Side-chain substitutions in a nanobody against a MIP18 family-like domain

The target, a MIP18 family-like domain-containing protein from Alphaproteobacteria, was represented by this sequence: MSDISGKYHSLDPAILECLSDVMDPELGLSVVDLGLVYQALRTPDAVEVALTLTTRACPLGGMIVEEARERLSHRFQDASRIDVRLVWEPVWKPDFITTGGQDLLGRLRRKTF

The starting binder was a 124-residue nanobody: EVQLLESGGGEVQPGGSLRLSCAASGFTFSYYSMSWYRQAPGKQREWVSYINLTGSTYYAESVKGRFTISRDNAKNTLYLQMSSLRAEDTAVYYCAKGGSLLAKLLGLDNEGVWGQGTLVTVKP

This is the structural model for those sequences.
């Protein structure tokens, strides 16, 4: 369960489903599985997403944001505005990894180690 | 102590090719993503390419299709194959060890480290 103290809005399931194909480049796990989606809000005319990264790795953040924006634009064609932002507060912690992400990470650890 | 030693730079004509190497020591190479950066005279250092611990690769738009990053975990070595070189590729190229999710989860050192660089000059 993410510890985001009411700073961000709810996580819309349709947005999360779309973002489940956006991968963190380090291990190829989705931004959803890693608990990197802090906000996923659908309004009648907009999609608003706040993402973080497990590190402040600046070179790849822009690529991840652009991939998310492109997928959301394709999925939500009736939205007049698609906003995707990188945010760094709160600082991401391993506690934010979802149950599904924990299962996948556990299997990766066994295969890698 | 972590060390990164770049080599393979040199002088080349436009359209030419070079292969850069980076010998890594002092850490478990296979646990970390690795990057190349470059810095041209009078400019800020810019990211060039990234390879993750499983071999997936990413490139800056300016080099996509011309440069190939690769790694050999058995030799603790990172590579950058450069082809179709242009004058604007002239720069000191740096190997960099980044942080990693795996290292963070294992409680290992996650600080970035840079090499000393190797100069690539593409003659006008």
């Amino acid at each position: 369960m993410s510890d985001i103290s009411g700073k961000y809005h709810s996580l819309d399931p349709a947005i999360l489903e779309c973002l489940s194909d956006v991968m963190d480049p380090e291990l190829g796990l989705s931004v959803v599985d890693l608990g990197l989606v802090y906000q996923a809000l659908r309004t009648p005319d907009a999609v608003e997403v706040a993402l973080t990264l497990t590190t402040r790795a600046c070179p790849l953040g822009g690529m991840i944001v652009e991939e998310a924006r492109e997928r959301l634009s394709h999925r939500f064609q009736d939205a007049s505005r698609i906003d995707v932002r990188l945010v760094w507060e709160p600082v991401w912690k391993p506690d934010f990894i979802t149950t599904g992400g924990q299962d996948l990470l556990g299997r990766l650890r066994r295969k890698t180690f | 102590e972590v060390q990164l030693l770049e080599s393979g730079g040199g002088e080349v004509q436009p359209g030419g090719s070079l292969r850069l190497s980076c010998a890594a020591s002092g850490f478990t190479f296979s646990y970390y993503s690795m990057s190349w950066y470059r810095q041209a005279p009078g400019k800020q250092r810019e990211w060039v390419s990234y390879i993750n611990l499983t071999g997936s690769t990413y490139y800056a738009e300016s080099v996509k299709g011309r440069f190939t990053i690769s790694r050999d975990n058995a030799k603790n070595t990172l590579y950058l194959q450069m082809s179709s070189l242009r004058a604007e590729d002239t720069a000191v190229y740096y190997c960099a060890k980044g942080g990693s999710l795996l290292a963070k989860l294992l409680g290992l050192d996650n600080e970035g480290v840079w090499g000393q660089g190797t100069l690539v000059t593409v003659k006008p």

Numbering is sequential along each chain and follows no antibody scheme. The site on the target combined loop residues, including P25, the acidic E26, L27, P59 and F113, with helical ones such as L60, M63, L105 and R109. The nanobody's CDR2 lay against target P25 to L27, L60 and M63, its CDR1 touched F113, and its CDR3 reached from E26 to the target's C-terminal end. All structures and outcomes were computed rather than measured, with each effect judged by comparing predicted interfaces. Each trial was set against the incumbent, the best design up to that point.

Trial 1 combined Y58K in CDR2 with K104L in CDR3. Y58 had rested on target P25, L60 and M63, and K104 had hydrogen-bonded to the backbone of target T54. Predicted affinity fell. No reliable pose emerged, and neither substitution could be singled out.

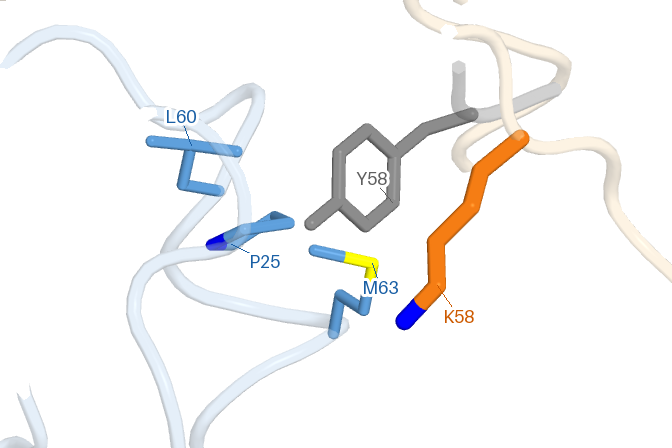
Y58K beside target P25, L60 and M63, with the old side chain gray, the new one orange and target residues blue. Each close-up shows one of several predicted models, with close polar atoms joined by dashes; the text follows the consensus of the predictions, so the two can differ.

Trial 2 made Y31K in CDR1 and N52K in CDR2. Y31 had touched target F113, while N52 had hydrogen-bonded to the backbone of target P25 and E26. The predicted effect was negative, and the binder's placement became uncertain. A long lysine may be a poor stand-in for an asparagine held close to the backbone, although Y31K could also have contributed.

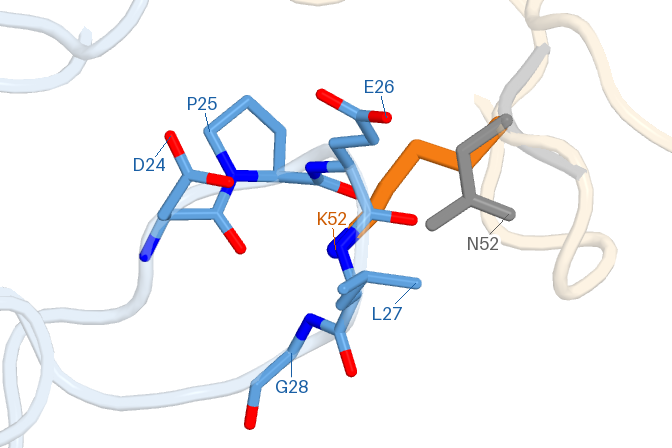
N52K, overlaid on the earlier design's pose, near target D24 to G28.

Trial 3 tested S100K alone, replacing a CDR3 serine that hydrogen-bonded to target E26. Predicted affinity dropped, with no dependable pose. An opposite charge near the glutamate was not enough, perhaps because lysine was too long for the space.

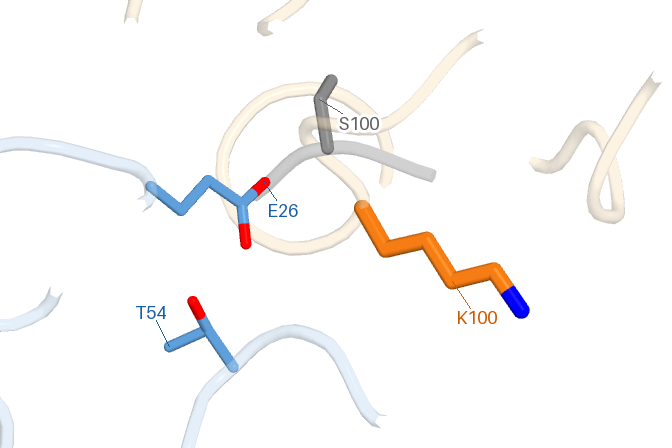
S100K with target E26 and T54.

Trial 4 paired Y31I with L102F in CDR3, at positions that both contacted target F113. The predicted effect was positive, and this variant became the incumbent. I31 still met F113, while F102 spread across target L27, L108, R109, T112 and F113. Binder S100 lost its hydrogen bond to target E26. The ring's wider coverage was the likely benefit, though I31 was not tested separately.

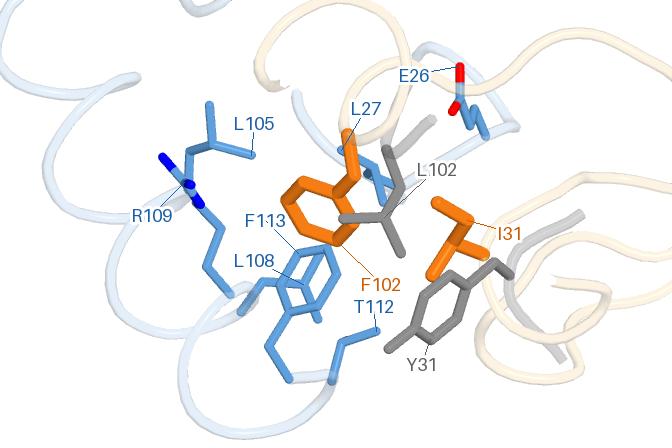
L102F and Y31I among target L27, L108, R109, T112 and F113.

Trial 5 introduced Y58K and S100Y. Y58 lay on target P25, L60 and M63, and S100 now only grazed target E26. Predicted affinity fell sharply, and the complex could not be modelled with confidence. Charge on a nonpolar patch and crowding near E26 were both plausible causes.

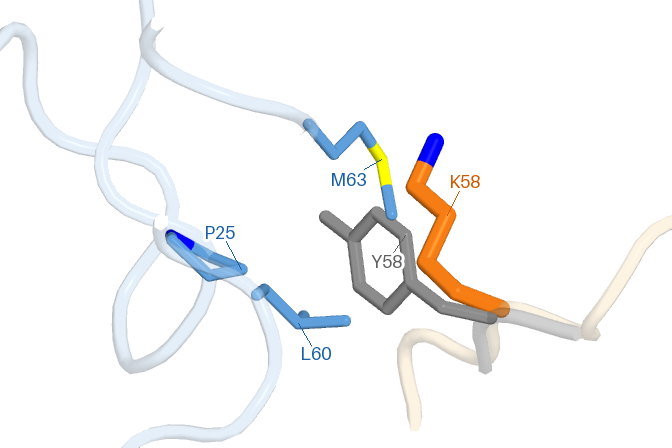
Y58K, overlaid on the earlier design's pose, with target P25, L60 and M63.

Trial 6 made the single substitution N52F, at the asparagine bonded to the backbone of target P25 and E26. The predicted effect was strongly negative, leaving no trustworthy pose. Phenylalanine is bulkier and its side chain cannot make those bonds, so this position probably needed a compact polar residue.

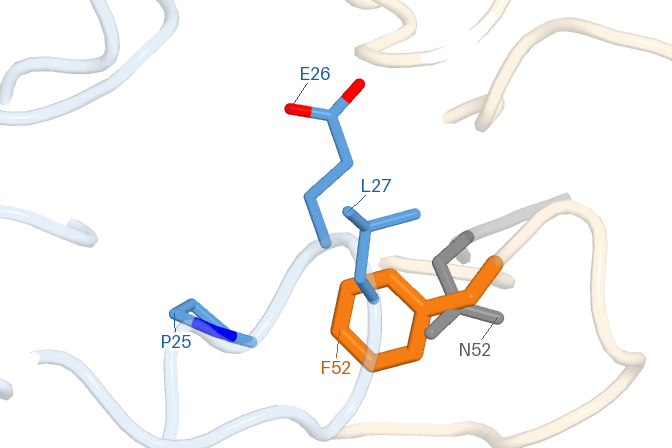
N52F against target P25, E26 and L27.

Trial 7 combined I31F with L105I in CDR3. I31 had touched target F113, and binder L105 had touched target P94. Predicted affinity declined. F31 kept the F113 contact, and I105 kept P94 while adding target L105, so the contacts did not explain the loss.

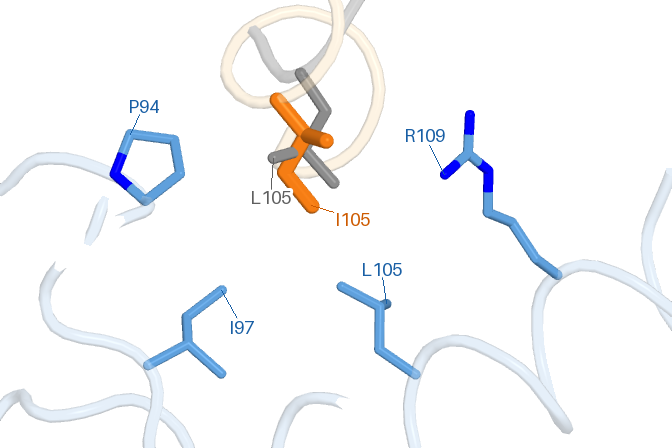
Binder L105I near target P94, I97, L105 and R109.

Trial 8 altered CDR2 with Y50H and T54N. Y50 had lain against target P25, P59 and L60, whereas binder T54 had only brushed target L108. There was a large fall in predicted affinity, and the pose was unresolved. The more polar histidine may have suited the proline and leucine surface poorly, but its effect was not separated from that of T54N.

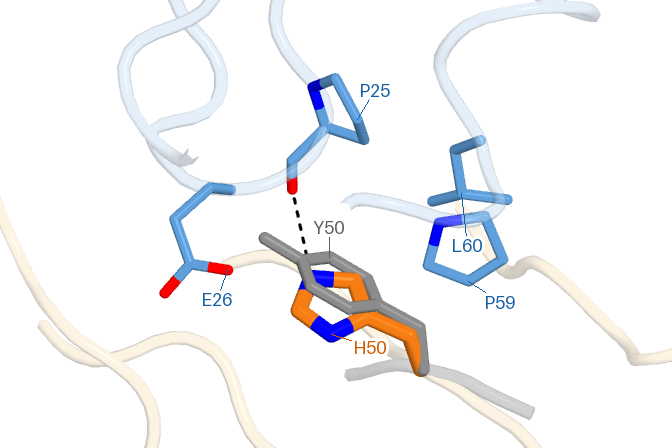
Y50H with target P25, E26, P59 and L60.

Trial 9 made Y58R and F102L. The tyrosine had covered target P25, L60 and M63, and the phenylalanine target L27, L108, R109, T112 and F113. Predicted affinity dropped steeply. With no reliable pose to inspect, one could only infer that packing had suffered at either patch or both.

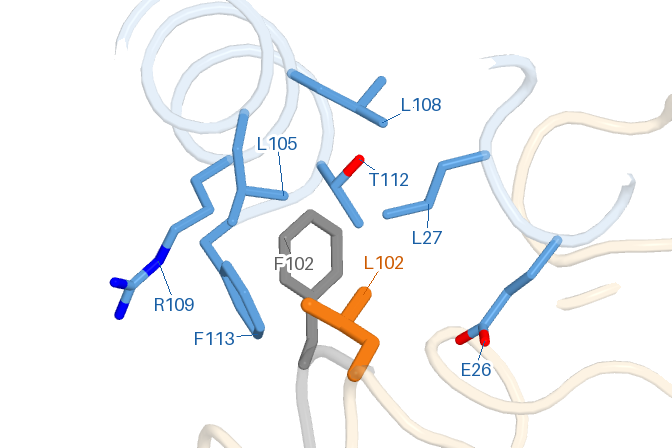
F102L, overlaid on the earlier design's pose, near target L27, L108, R109, T112 and F113.

Trial 10 joined S100N, at the serine skimming target E26, with F102L, at the ring spanning target L27 and the C-terminal residues. The predicted effect was strongly negative. N100 hydrogen-bonded to E26 through both backbone and side chain, but L102 reached only target R109 and T112, and binder K104 lost its contact with target W92. The added hydrogen bonds apparently could not repay the lost packing.

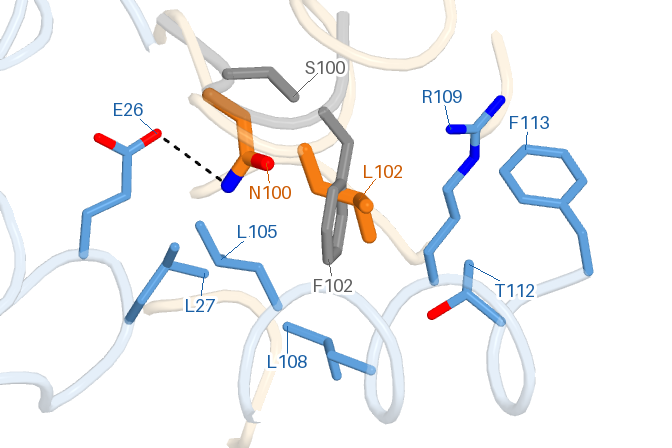
F102L and S100N with target E26, L27, R109, T112 and F113.

Trial 11 tested F102D alone, replacing the ring that lay on target L27, L108, R109, T112 and F113. Predicted affinity fell a long way, and the binder could not be placed reliably. Despite the nearby arginine, this surface seemed to call for a hydrophobic partner, since a carboxylate is costly to strip of water.

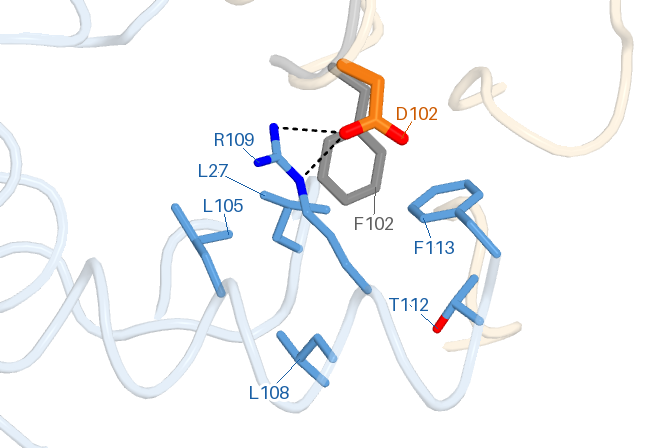
F102D among target L27, L108, R109, T112 and F113.

Trial 12 applied Y58K and K104L to the current incumbent. Y58 sat on target P25, L60 and M63, while K104 bonded to the backbone of target T54 and leaned on target W92. The predicted effect was strongly negative, with no settled pose. An ill-placed charge at 58 or a missing hydrogen bond donor at 104 could each have been responsible.

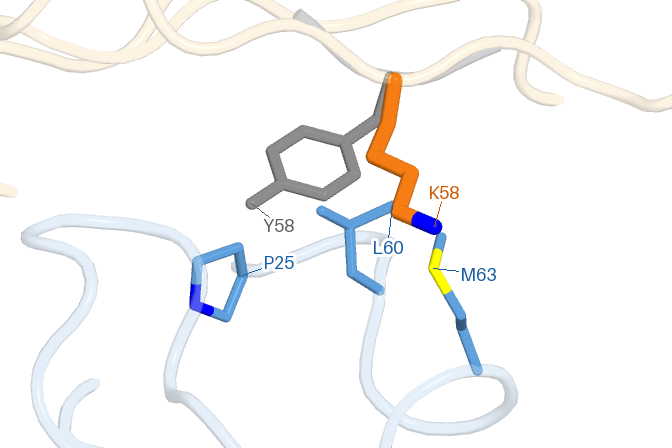
Y58K, overlaid on the earlier design's pose, beside target P25, L60 and M63.

Trial 13 made Y58V alone, at the same tyrosine over target P25, L60 and M63. Predicted affinity rose, and the substitution was carried forward. V58 contacted L60 and M63, binder framework residue W47 gained target M63, and binder Y50 gained a hydrogen bond to the backbone of target E26, although F102 slipped off target L108. A smaller hydrophobic residue may have let its neighbours settle closer while keeping the patch nonpolar, which lysine and arginine would not do.

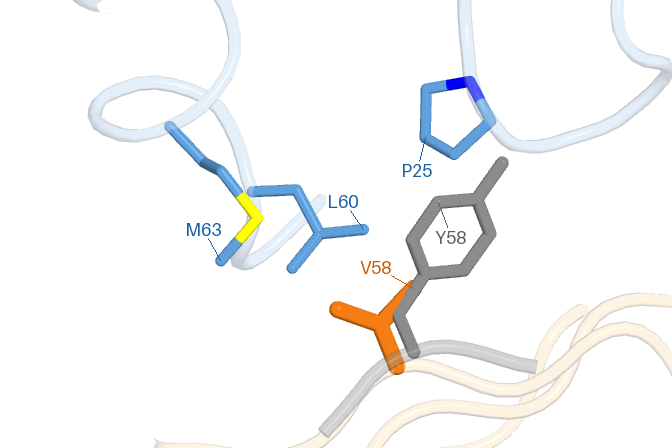
Y58V against target P25, L60 and M63.

Trial 14 combined F102L and G112I in CDR3. F102 now touched target L27, L105, R109, T112 and F113, and binder G112 scarcely reached target A57. Predicted affinity fell sharply. L102 retained only R109 and T112, I112 remained marginal at A57, and binder K104 lost its bond to the backbone of target T54. The shrunken footprint at 102 was again a likely cause, though replacing glycine could also have strained the loop.

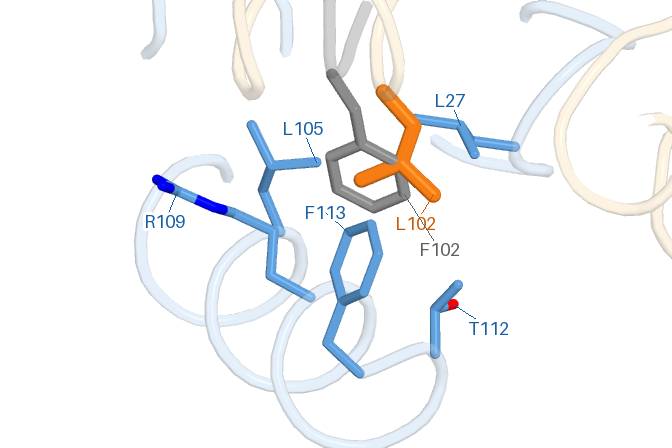
F102L with target L27, L105, R109, T112 and F113.

Trial 15 introduced S35M in CDR1 together with Y50L. S35 had made only glancing contact with target P59, while Y50 had covered target P25, P59 and L60 and bonded to the E26 backbone. The predicted effect was positive, and both substitutions entered the incumbent. M35 packed against P59 and L50 against E26. Binder S33 gained a hydrogen bond to the E26 backbone as N52 lost its own, and V58 picked up target P25. Methionine may have taken over the proline contact while the smaller leucine allowed repacking, but the gain belonged to the pair.

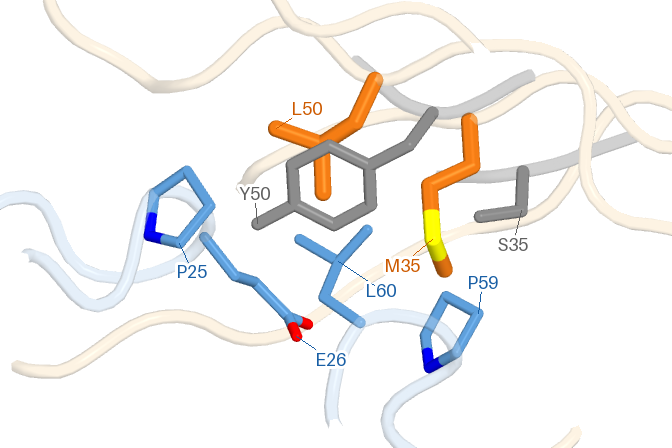
Y50L and S35M near target P25, E26, P59 and L60.

Trial 16 made F102L and K104Y. F102 had contacted target L105, L108, R109, T112 and F113, and K104 had lain along target L27 and T54. Predicted affinity went down. L102 kept L108, R109 and T112, Y104 met target P94 instead of its former partners, and binder L106 gained target F113. The new contacts apparently did not make up for those given up.

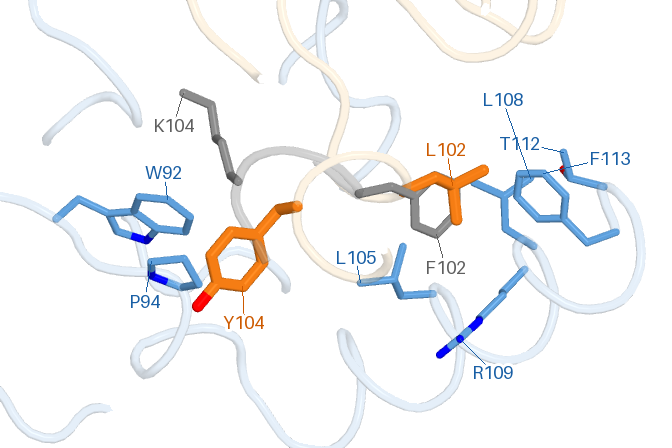
F102L and K104Y with target W92, P94, L108, R109, T112 and F113.

The best design overall came from trial 15 and carried Y31I, S35M, Y50L, Y58V and L102F: EVQLLESGGGEVQPGGSLRLSCAASGFTFSIYSMMWYRQAPGKQREWVSLINLTGSTVYAESVKGRFTISRDNAKNTLYLQMSSLRAEDTAVYYCAKGGSLFAKLLGLDNEGVWGQGTLVTVKP

Its predicted affinity was far above that of the start, and its interface was modelled with moderate confidence.

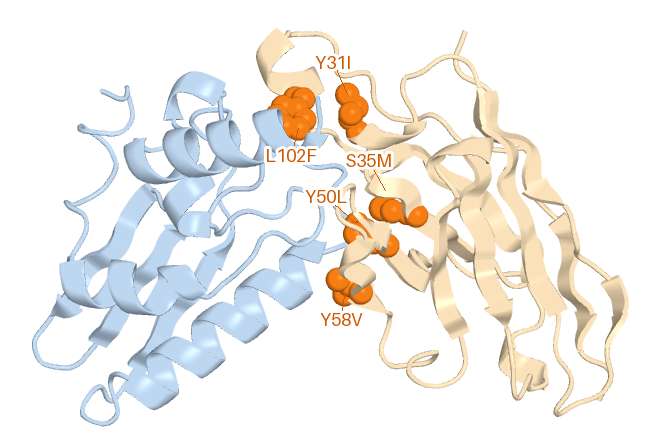
The final complex, with the target pale blue, the binder pale orange and the side chains that differ from the start as orange spheres.

For this target, the predictions favored hydrophobic packing on either side of a hydrogen-bonded grip on its P25 and E26 loop. At the target's C-terminal end they favored phenylalanine at binder position 102, supported by L101 and accompanied by I31. Over target P59, L60 and M63, they favored a compact nonpolar valine at 58 alongside framework W47 and Y37, with M35 and L50 taken as a pair. At the loop itself, small binder residues supplied the hydrogen bonds: N52 to the backbone of target P25, and S33 and the G99 backbone to target E26.

The clearest things to avoid, each tested alone, were aspartate at 102, phenylalanine at 52 and lysine at 100. Predicted affinity also fell whenever position 58 took a positive charge, 102 reverted to leucine or K104 was replaced, although those changes were only ever tried alongside another substitution.